Side-chain replacements in a minibinder for a GCN5 family acetyltransferase

The starting design is a 64-residue helical minibinder set against a GCN5 family acetyltransferase from Comamonadaceae. Every structure and binding effect here is a computer prediction, with nothing measured.

Target: MDFQIRRATANDAPEVALLTRAAYAKWVPVIGREPLPMKADYETAVREHLVDLLHVDGVLAGLVEMIPEPQWLLIENLAVAPAFQGRGCARILLAQAEQTAKALQLQGLRLYTNKQFASNVDLYLHHGFAVDREEPFMGGFTVYMRKPLAPDNGPPVALD

Starting design: QNFYPPHARLFSERDFADIQEGRATPRVRRLLEELARLGRHGRRYAAIYTKILREGEEARRAAQ

Here is the predicted structure of the unmutated complex.
Amino acid sequence: MDFQIRRATANDAPEVALLTRAAYAKWVPVIGREPLPMKADYETAVREHLVDLLHVDGVLAGLVEMIPEPQWLLIENLAVAPAFQGRGCARILLAQAEQTAKALQLQGLRLYTNKQFASNVDLYLHHGFAVDREEPFMGGFTVYMRKPLAPDNGPPVALD
Amino acid sequence: QNFYPPHARLFSERDFADIQEGRATPRVRRLLEELARLGRHGRRYAAIYTKILREGEEARRAAQ
């Protein structure tokens, strides 16, 4: 399996929007409305945020939209095309987000998601995110999660 | 100020119901303006809720 990650530009915005709608469509019957990512302006997102695209064997499989904050890299959107779900693409995209946070010298990753998107919450828990808090939102709950990254703190090079 | 969950704390469940039903009350308009002034992330969500508000308004008008 051959994959490529590249930064989205303005020309990618229509595909970012279509991919996001396709990835979130399964949640519409779960929450009784379109999730907010399906309503977002991705022309603005590719201009103002860090959006990385994952292609698998030349096919657009997923994306991660990242917003640097003073201490944390916010994962604003993580979307995997339905045909690629459950095949390790999210792990690759989360690794890209970790590399991005390290390159920016940030403390770690944070995100928020609908608590009812249970497979997504489980995915983040398995990748070392911890629940920070929950807040009521539009008849349900938003779950806020963080993953601190070791600051250049793989074991220090042992210097005798 | 924590900018990144402000939409959850600015809006009540009633405010979200008004947005979903397309009711552009003075309170909803004020809250959307306040959210938009919180920076890029605030503007993003203000735009999302404005879109939802307009869609609800159009749906009500089409049903008349």

The binder's fourth helix lies across target Leu36, Lys39, Ala40 and Glu48 and reaches strand residues Glu65, Glu76 and Tyr112. Its second helix meets the target's Phe137, Met138 and Gly139, while its opening loop and first helix approach the nearby strands. Each candidate carries binder replacements and is compared with the working design, the best so far.

Q: Are P5L and A8R together likely to strengthen binding?

A: Yes, likely, and both are kept. In the opening loop, Pro5 has no lasting contact, whereas Leu5 packs on target Tyr112 and Tyr144. In the first helix, Ala8 only grazes target Pro136, while the longer Arg8 reaches Phe137, hydrogen-bonds to Thr142 and takes over binder Arg9's salt bridge with Glu135. This candidate cannot divide the credit between them.

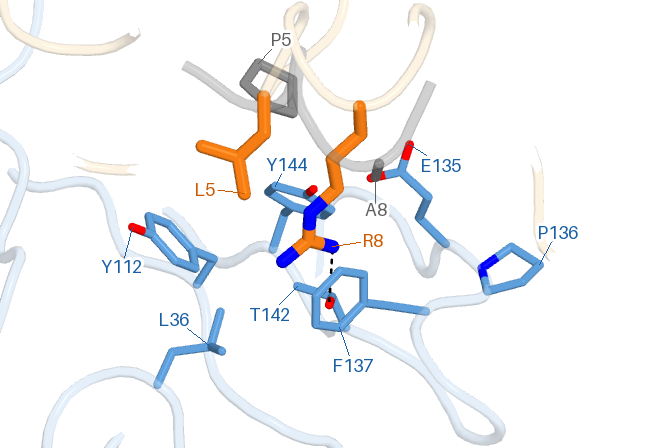
P5L and A8R near target Tyr112, Glu135, Phe137, Thr142 and Tyr144, with old side chains gray, new ones orange and target residues blue. In every panel, a dashed line is a polar contact in that particular model; a bond that most other predictions lack is treated as absent in the text.

Q: True or false: F16L changes predicted binding very little.

A: True, so Phe16 stays. Both side chains pack from the second helix onto target Phe137 and Met138, suggesting that this greasy patch does not require an aromatic partner.

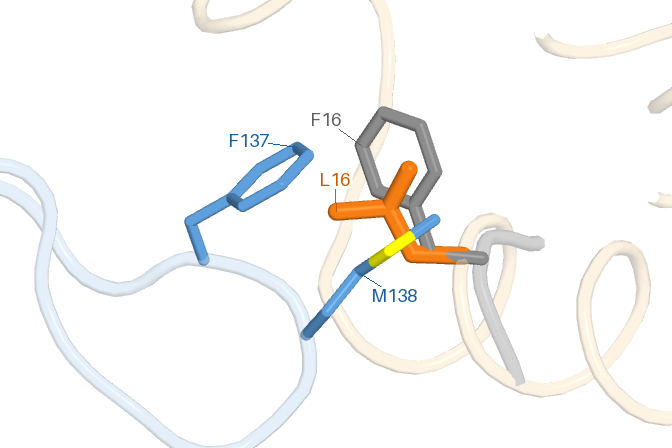
F16L beside target Phe137 and Met138.

Q: Does F16N favour or disfavour binding in the model?

A: It strongly disfavours it and is dropped. No reliable bound arrangement emerges. Asparagine's polar amide is probably a poor substitute for the hydrophobic surface that phenylalanine or leucine offers target Phe137 and Met138.

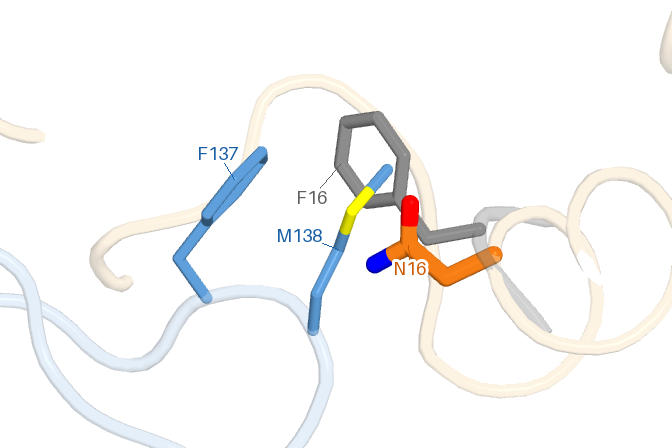
F16N overlaid on the earlier pose, with target Phe137 and Met138.

Q: What does L35A do to predicted affinity?

A: It raises it, and Ala35 joins the working design. Neither residue at this third-helix position steadily touches the target. Binder Glu13 gains packing on target Phe137 and hydrogen bonds to the backbone of Met138 and Gly139, but those also appear with the neutral F16L, so contacts alone do not explain the gain.

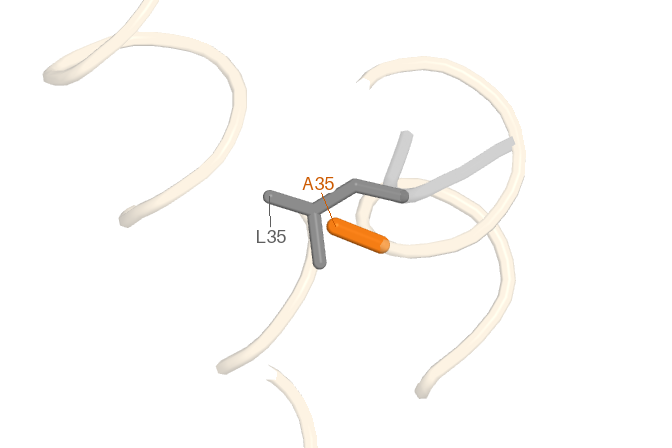
L35A, with no target residue close enough to draw.

Q: Is E13Y likely to strengthen binding?

A: No, it probably weakens it greatly, and the complex cannot be modelled with confidence. Glu13, which stays, packs from the second helix on target Pro136 and Phe137 and hydrogen-bonds to the backbone of Met138 and Gly139. A bulky ring presumably cannot reproduce the carboxylate's fit against that loop.

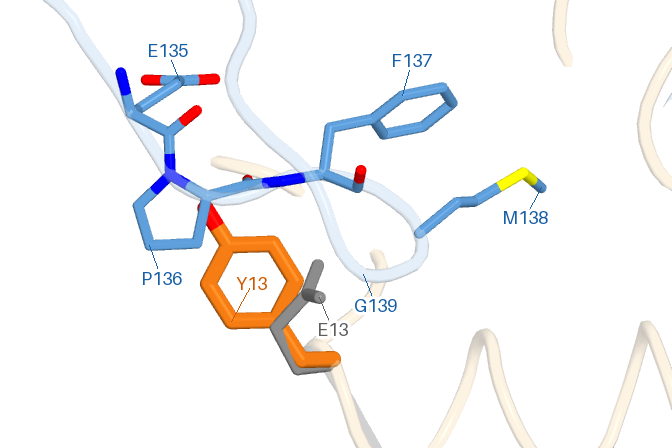
E13Y overlaid on the earlier pose, with target Pro136, Phe137, Met138 and Gly139.

Q: True or false: E13R has little effect on predicted binding.

A: False; it deteriorates sharply, again with no trustworthy placement. Arginine donates hydrogen bonds where glutamate accepts them. Both results suggest that the target's loop backbone wants an acceptor of glutamate's size, and Glu13 is retained.

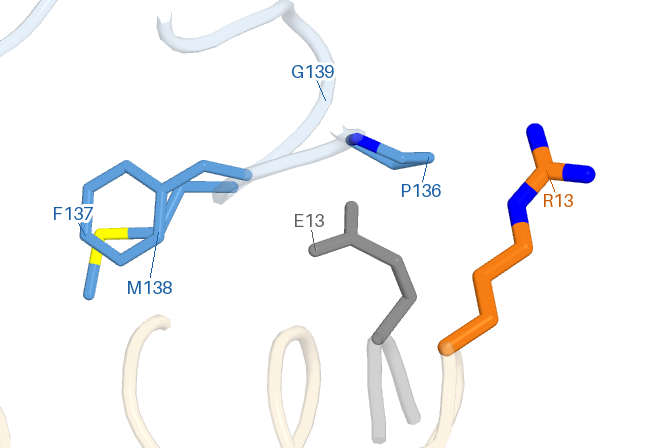
E13R overlaid on the earlier pose, with target Pro136, Phe137, Met138 and Gly139.

Q: Is L5M expected to favour or disfavour binding?

A: Neither, so Leu5 remains. Methionine packs on the same target rings, Tyr112 and Tyr144, as suits a similarly sized hydrophobic residue. Binder Tyr4 adds contacts with target Arg110 and Asp132, to no evident benefit.

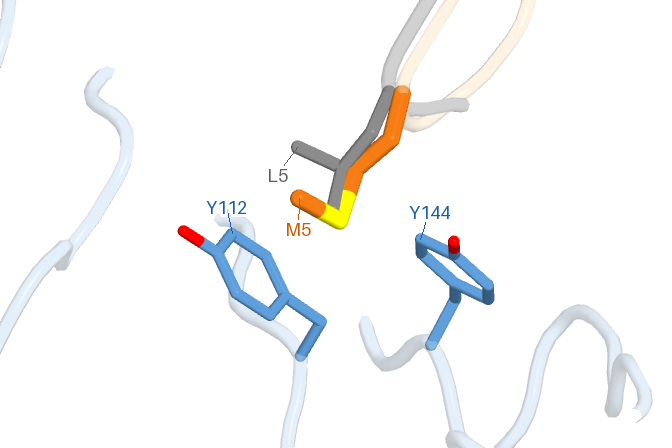
L5M beside target Tyr112 and Tyr144.

Q: What happens to computed affinity with R44A?

A: It falls steeply, and the candidate, which has no dependable docked structure, is set aside. From the fourth helix, Arg44 forms salt bridges with target Glu65 and Glu76 and packs on the latter. Alanine removes both charge and bulk, so either loss could matter.

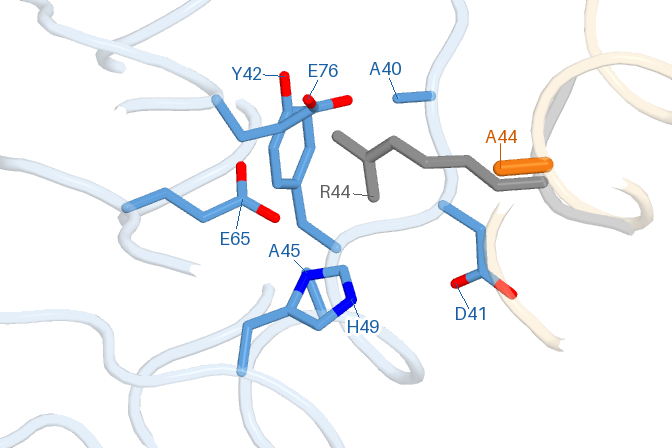
R44A overlaid on the earlier pose, near target Ala40, Ala45, His49, Glu65 and Glu76.

Q: Is R8Q likely to strengthen binding?

A: No, it probably weakens it, so Arg8 stays. Glutamine still packs on target Phe137 but hydrogen-bonds to Tyr144 instead of Thr142, perhaps because it is shorter. Binder Arg9 regains its salt bridge with target Glu135, though it also nears the like-charged Arg133.

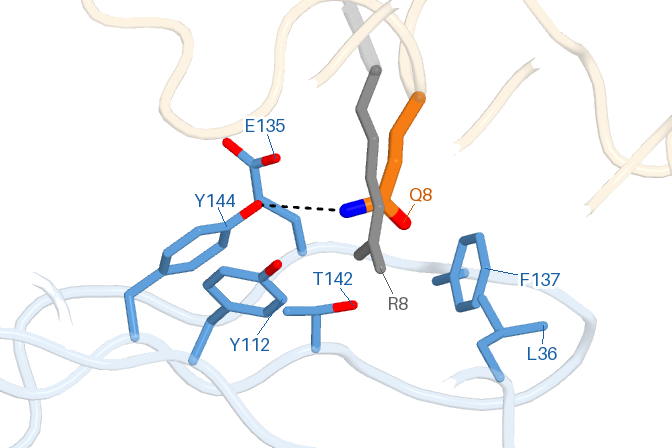
R8Q near target Glu135, Phe137, Thr142 and Tyr144.

Q: True or false: R8A leaves modelled binding much the same.

A: False; it deteriorates, and the reversion is dropped. Alanine touches target Phe137 but cannot bond to Thr142, and binder Glu13 loses its packing on target Pro136 and Phe137. With Leu5 still present, this indicates that Arg8 contributes in its own right.

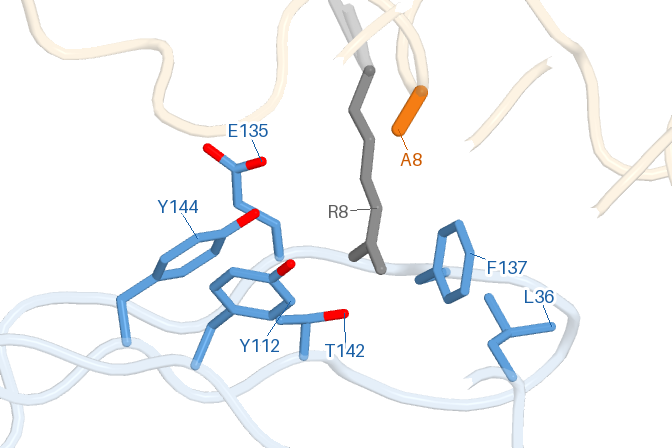
R8A near target Glu135, Phe137, Thr142 and Tyr144.

Q: Does the prediction for I52Y favour or disfavour binding?

A: It heavily disfavours it, leaving the binder's placement uncertain. Ile52, which is kept, rests against target Lys39 from the fourth helix. Its compact hydrocarbon suits lysine's aliphatic stem, where a tyrosine ring may be too large.

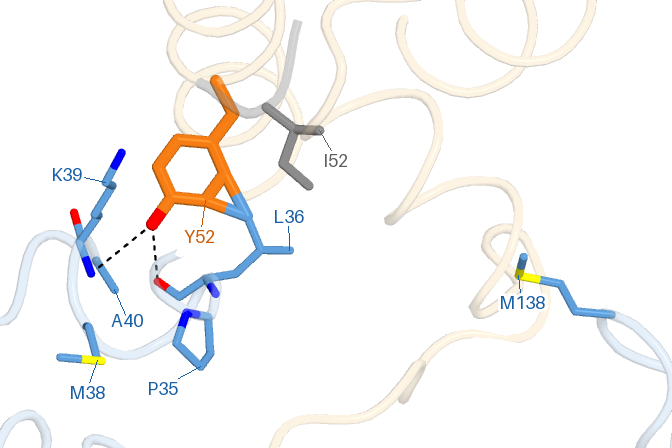
I52Y overlaid on the earlier pose, near target Leu36, Lys39 and Met138.

Q: What is F3V expected to do to affinity?

A: It leaves it about unchanged and is not adopted. In the opening loop, Phe3 bonds to target Arg110 only through its backbone. Val3 makes no lasting contact, so that bond and the ring both seem dispensable.

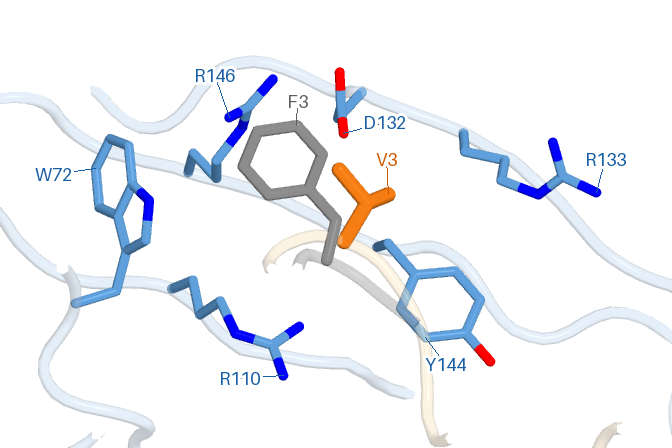
F3V near target Arg110, Asp132, Arg133 and Tyr144.

Q: Is R44F likely to strengthen binding?

A: Yes, likely, and Phe44 enters the working design. The salt bridges to target Glu65 and Glu76 go, and the ring instead packs on target Ala40, Thr44, Ala45 and His49. Binder His41 also gains packing on target Ile67, and binder Tyr45 on Glu76. Charge is evidently optional here; since alanine fares so badly, filling the space seems to matter more.

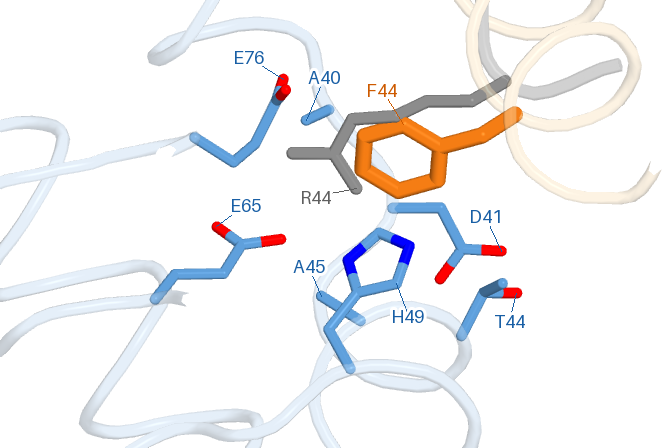
R44F among target Ala40, Thr44, Ala45, His49, Glu65 and Glu76.

Q: True or false: Y4W with R8N barely alters predicted binding.

A: False; it deteriorates greatly, and neither is kept. Tyr4 packs on target Arg133 and Tyr144 and bonds through its backbone to Arg110, whereas the larger Trp4 merely brushes Arg110. Asn8 trades arginine's contacts with target Phe137 and Thr142 for a hydrogen bond to Tyr144. Either replacement could be responsible.

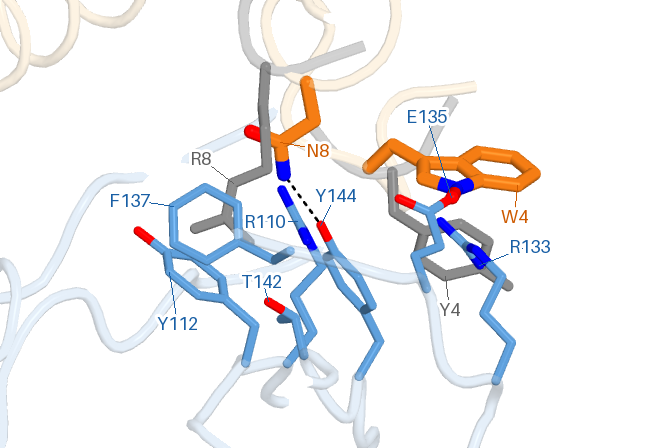
Y4W and R8N near target Arg110, Arg133, Phe137, Thr142 and Tyr144.

Q: Does F3D favour or disfavour modelled binding?

A: It does neither, and Phe3 stays. In this working design, neither phenylalanine nor aspartate holds a contact with the target, which probably explains why even a new charge is tolerated.

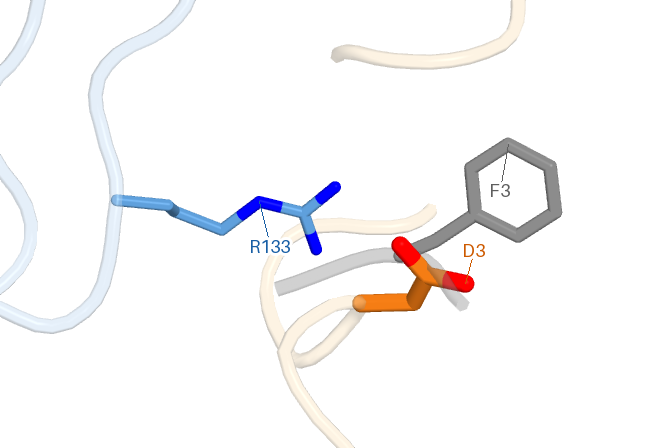
F3D near target Arg133.

Q: What do R40H and F44D together do to predicted affinity?

A: They lower it greatly and are discarded. Arg40's packing on target Glu48 and all of Phe44's packing vanish, neither new residue finds a steady partner, and the binder shifts. Aspartate may be repelled by target Glu65 and Glu76, although its effect cannot be separated from histidine's.

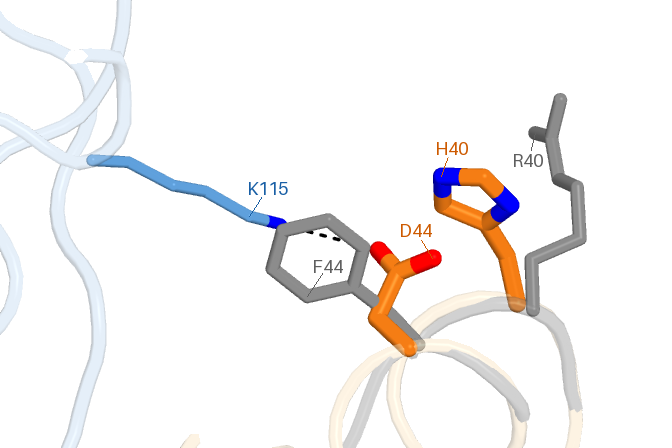
R40H and F44D, with the old binder laid onto the new pose and target Lys115 drawn.

Q: Are L5Q and F44K together likely to strengthen binding?

A: No, they probably weaken it, and the working design stands. Gln5 keeps leucine's packing on target Tyr112 and Tyr144 and adds a hydrogen bond to Tyr144. Lys44 exchanges the ring's packing for salt bridges with target Glu65 and Glu76. Polar groups pay a price for shedding water, which may outweigh the new bonds, but neither replacement is tested alone.

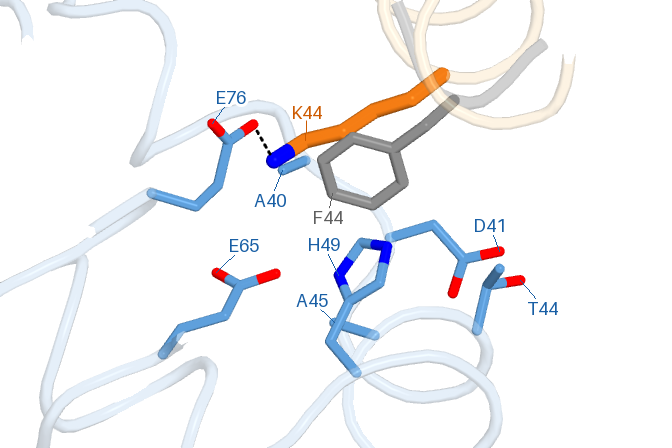
F44K near target Ala40, Thr44, Ala45, His49, Glu65 and Glu76.

Q: True or false: R8V makes little difference to computed binding.

A: False; it deteriorates severely, yielding no credible complex, so Arg8 remains. Valine cannot hydrogen-bond to target Thr142, but neither can alanine, which costs less. Valine's branching near the backbone may also unsettle the first helix or crowd target Phe137.

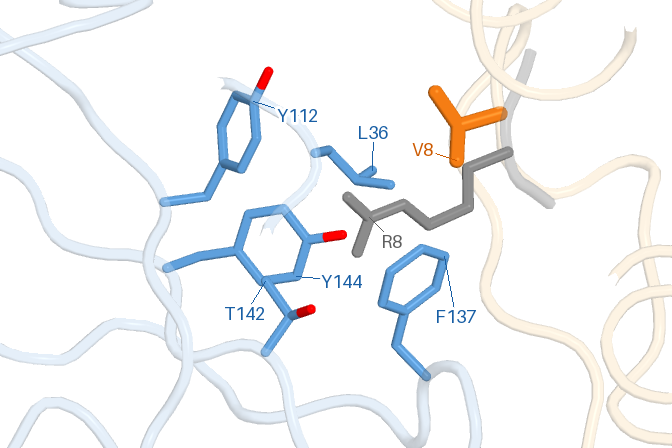
R8V overlaid on the earlier pose, near target Phe137, Thr142 and Tyr144.

Q: Is R14E predicted to favour or disfavour binding?

A: Neither, and it is not carried forward. Although it adjoins Glu13 in the second helix, binder position 14 has no steady target contact with either residue, so the charge reversal probably goes unfelt.

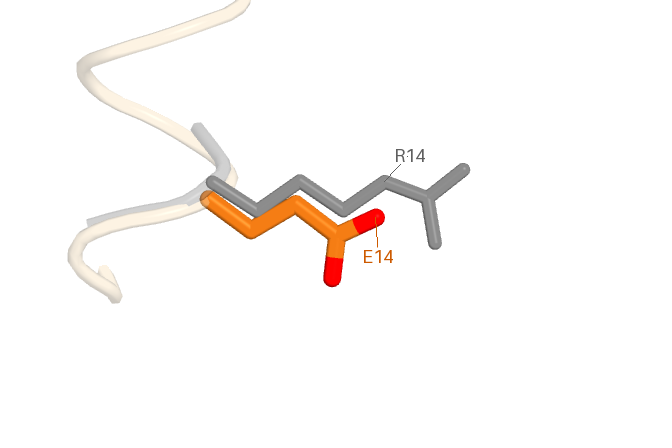
R14E, with no target residue near enough to show.

The best design overall carries P5L, A8R, L35A and R44F. It is predicted to bind far better than the start, with a confidently modelled interface.

Final design: QNFYLPHRRLFSERDFADIQEGRATPRVRRLLEEAARLGRHGRFYAAIYTKILREGEEARRAAQ

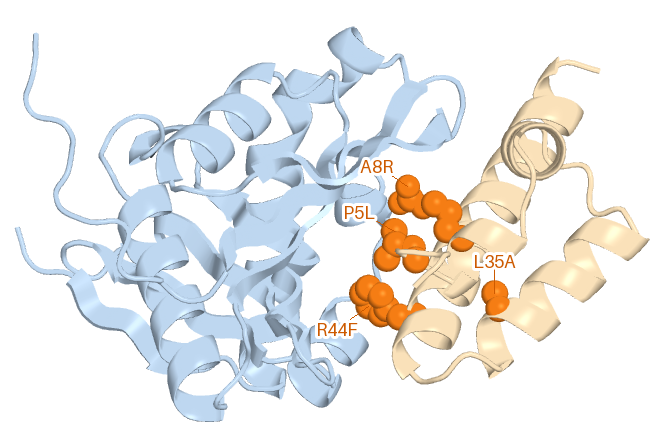
The final complex, with the target pale blue, the binder pale orange and side chains that differ from the start as orange spheres.

Against the target's Pro136 to Gly139 stretch, the predictions favour glutamate at binder position 13 for backbone hydrogen bonds and a hydrophobe, phenylalanine or leucine, at 16. Nearby, they favour arginine at 8 to reach target Phe137 and Thr142, and leucine or methionine at 5 against target Tyr112 and Tyr144. On the fourth helix they prefer phenylalanine at 44, packed by target Ala45 and His49, and isoleucine at 52 against target Lys39. Binder His41, Tyr45, Ile48 and Glu55 also carry contacts but are untested. Positions 3 and 14 appear tolerant, and alanine at 35 helps for unclear reasons.

The predictions argue against tyrosine or arginine at 13, asparagine at 16, shorter side chains at 8, alanine at 44 and tyrosine at 52. They also caution against equating more salt bridges with a better design, since at position 44 a well-packed ring does better than a doubly paired arginine.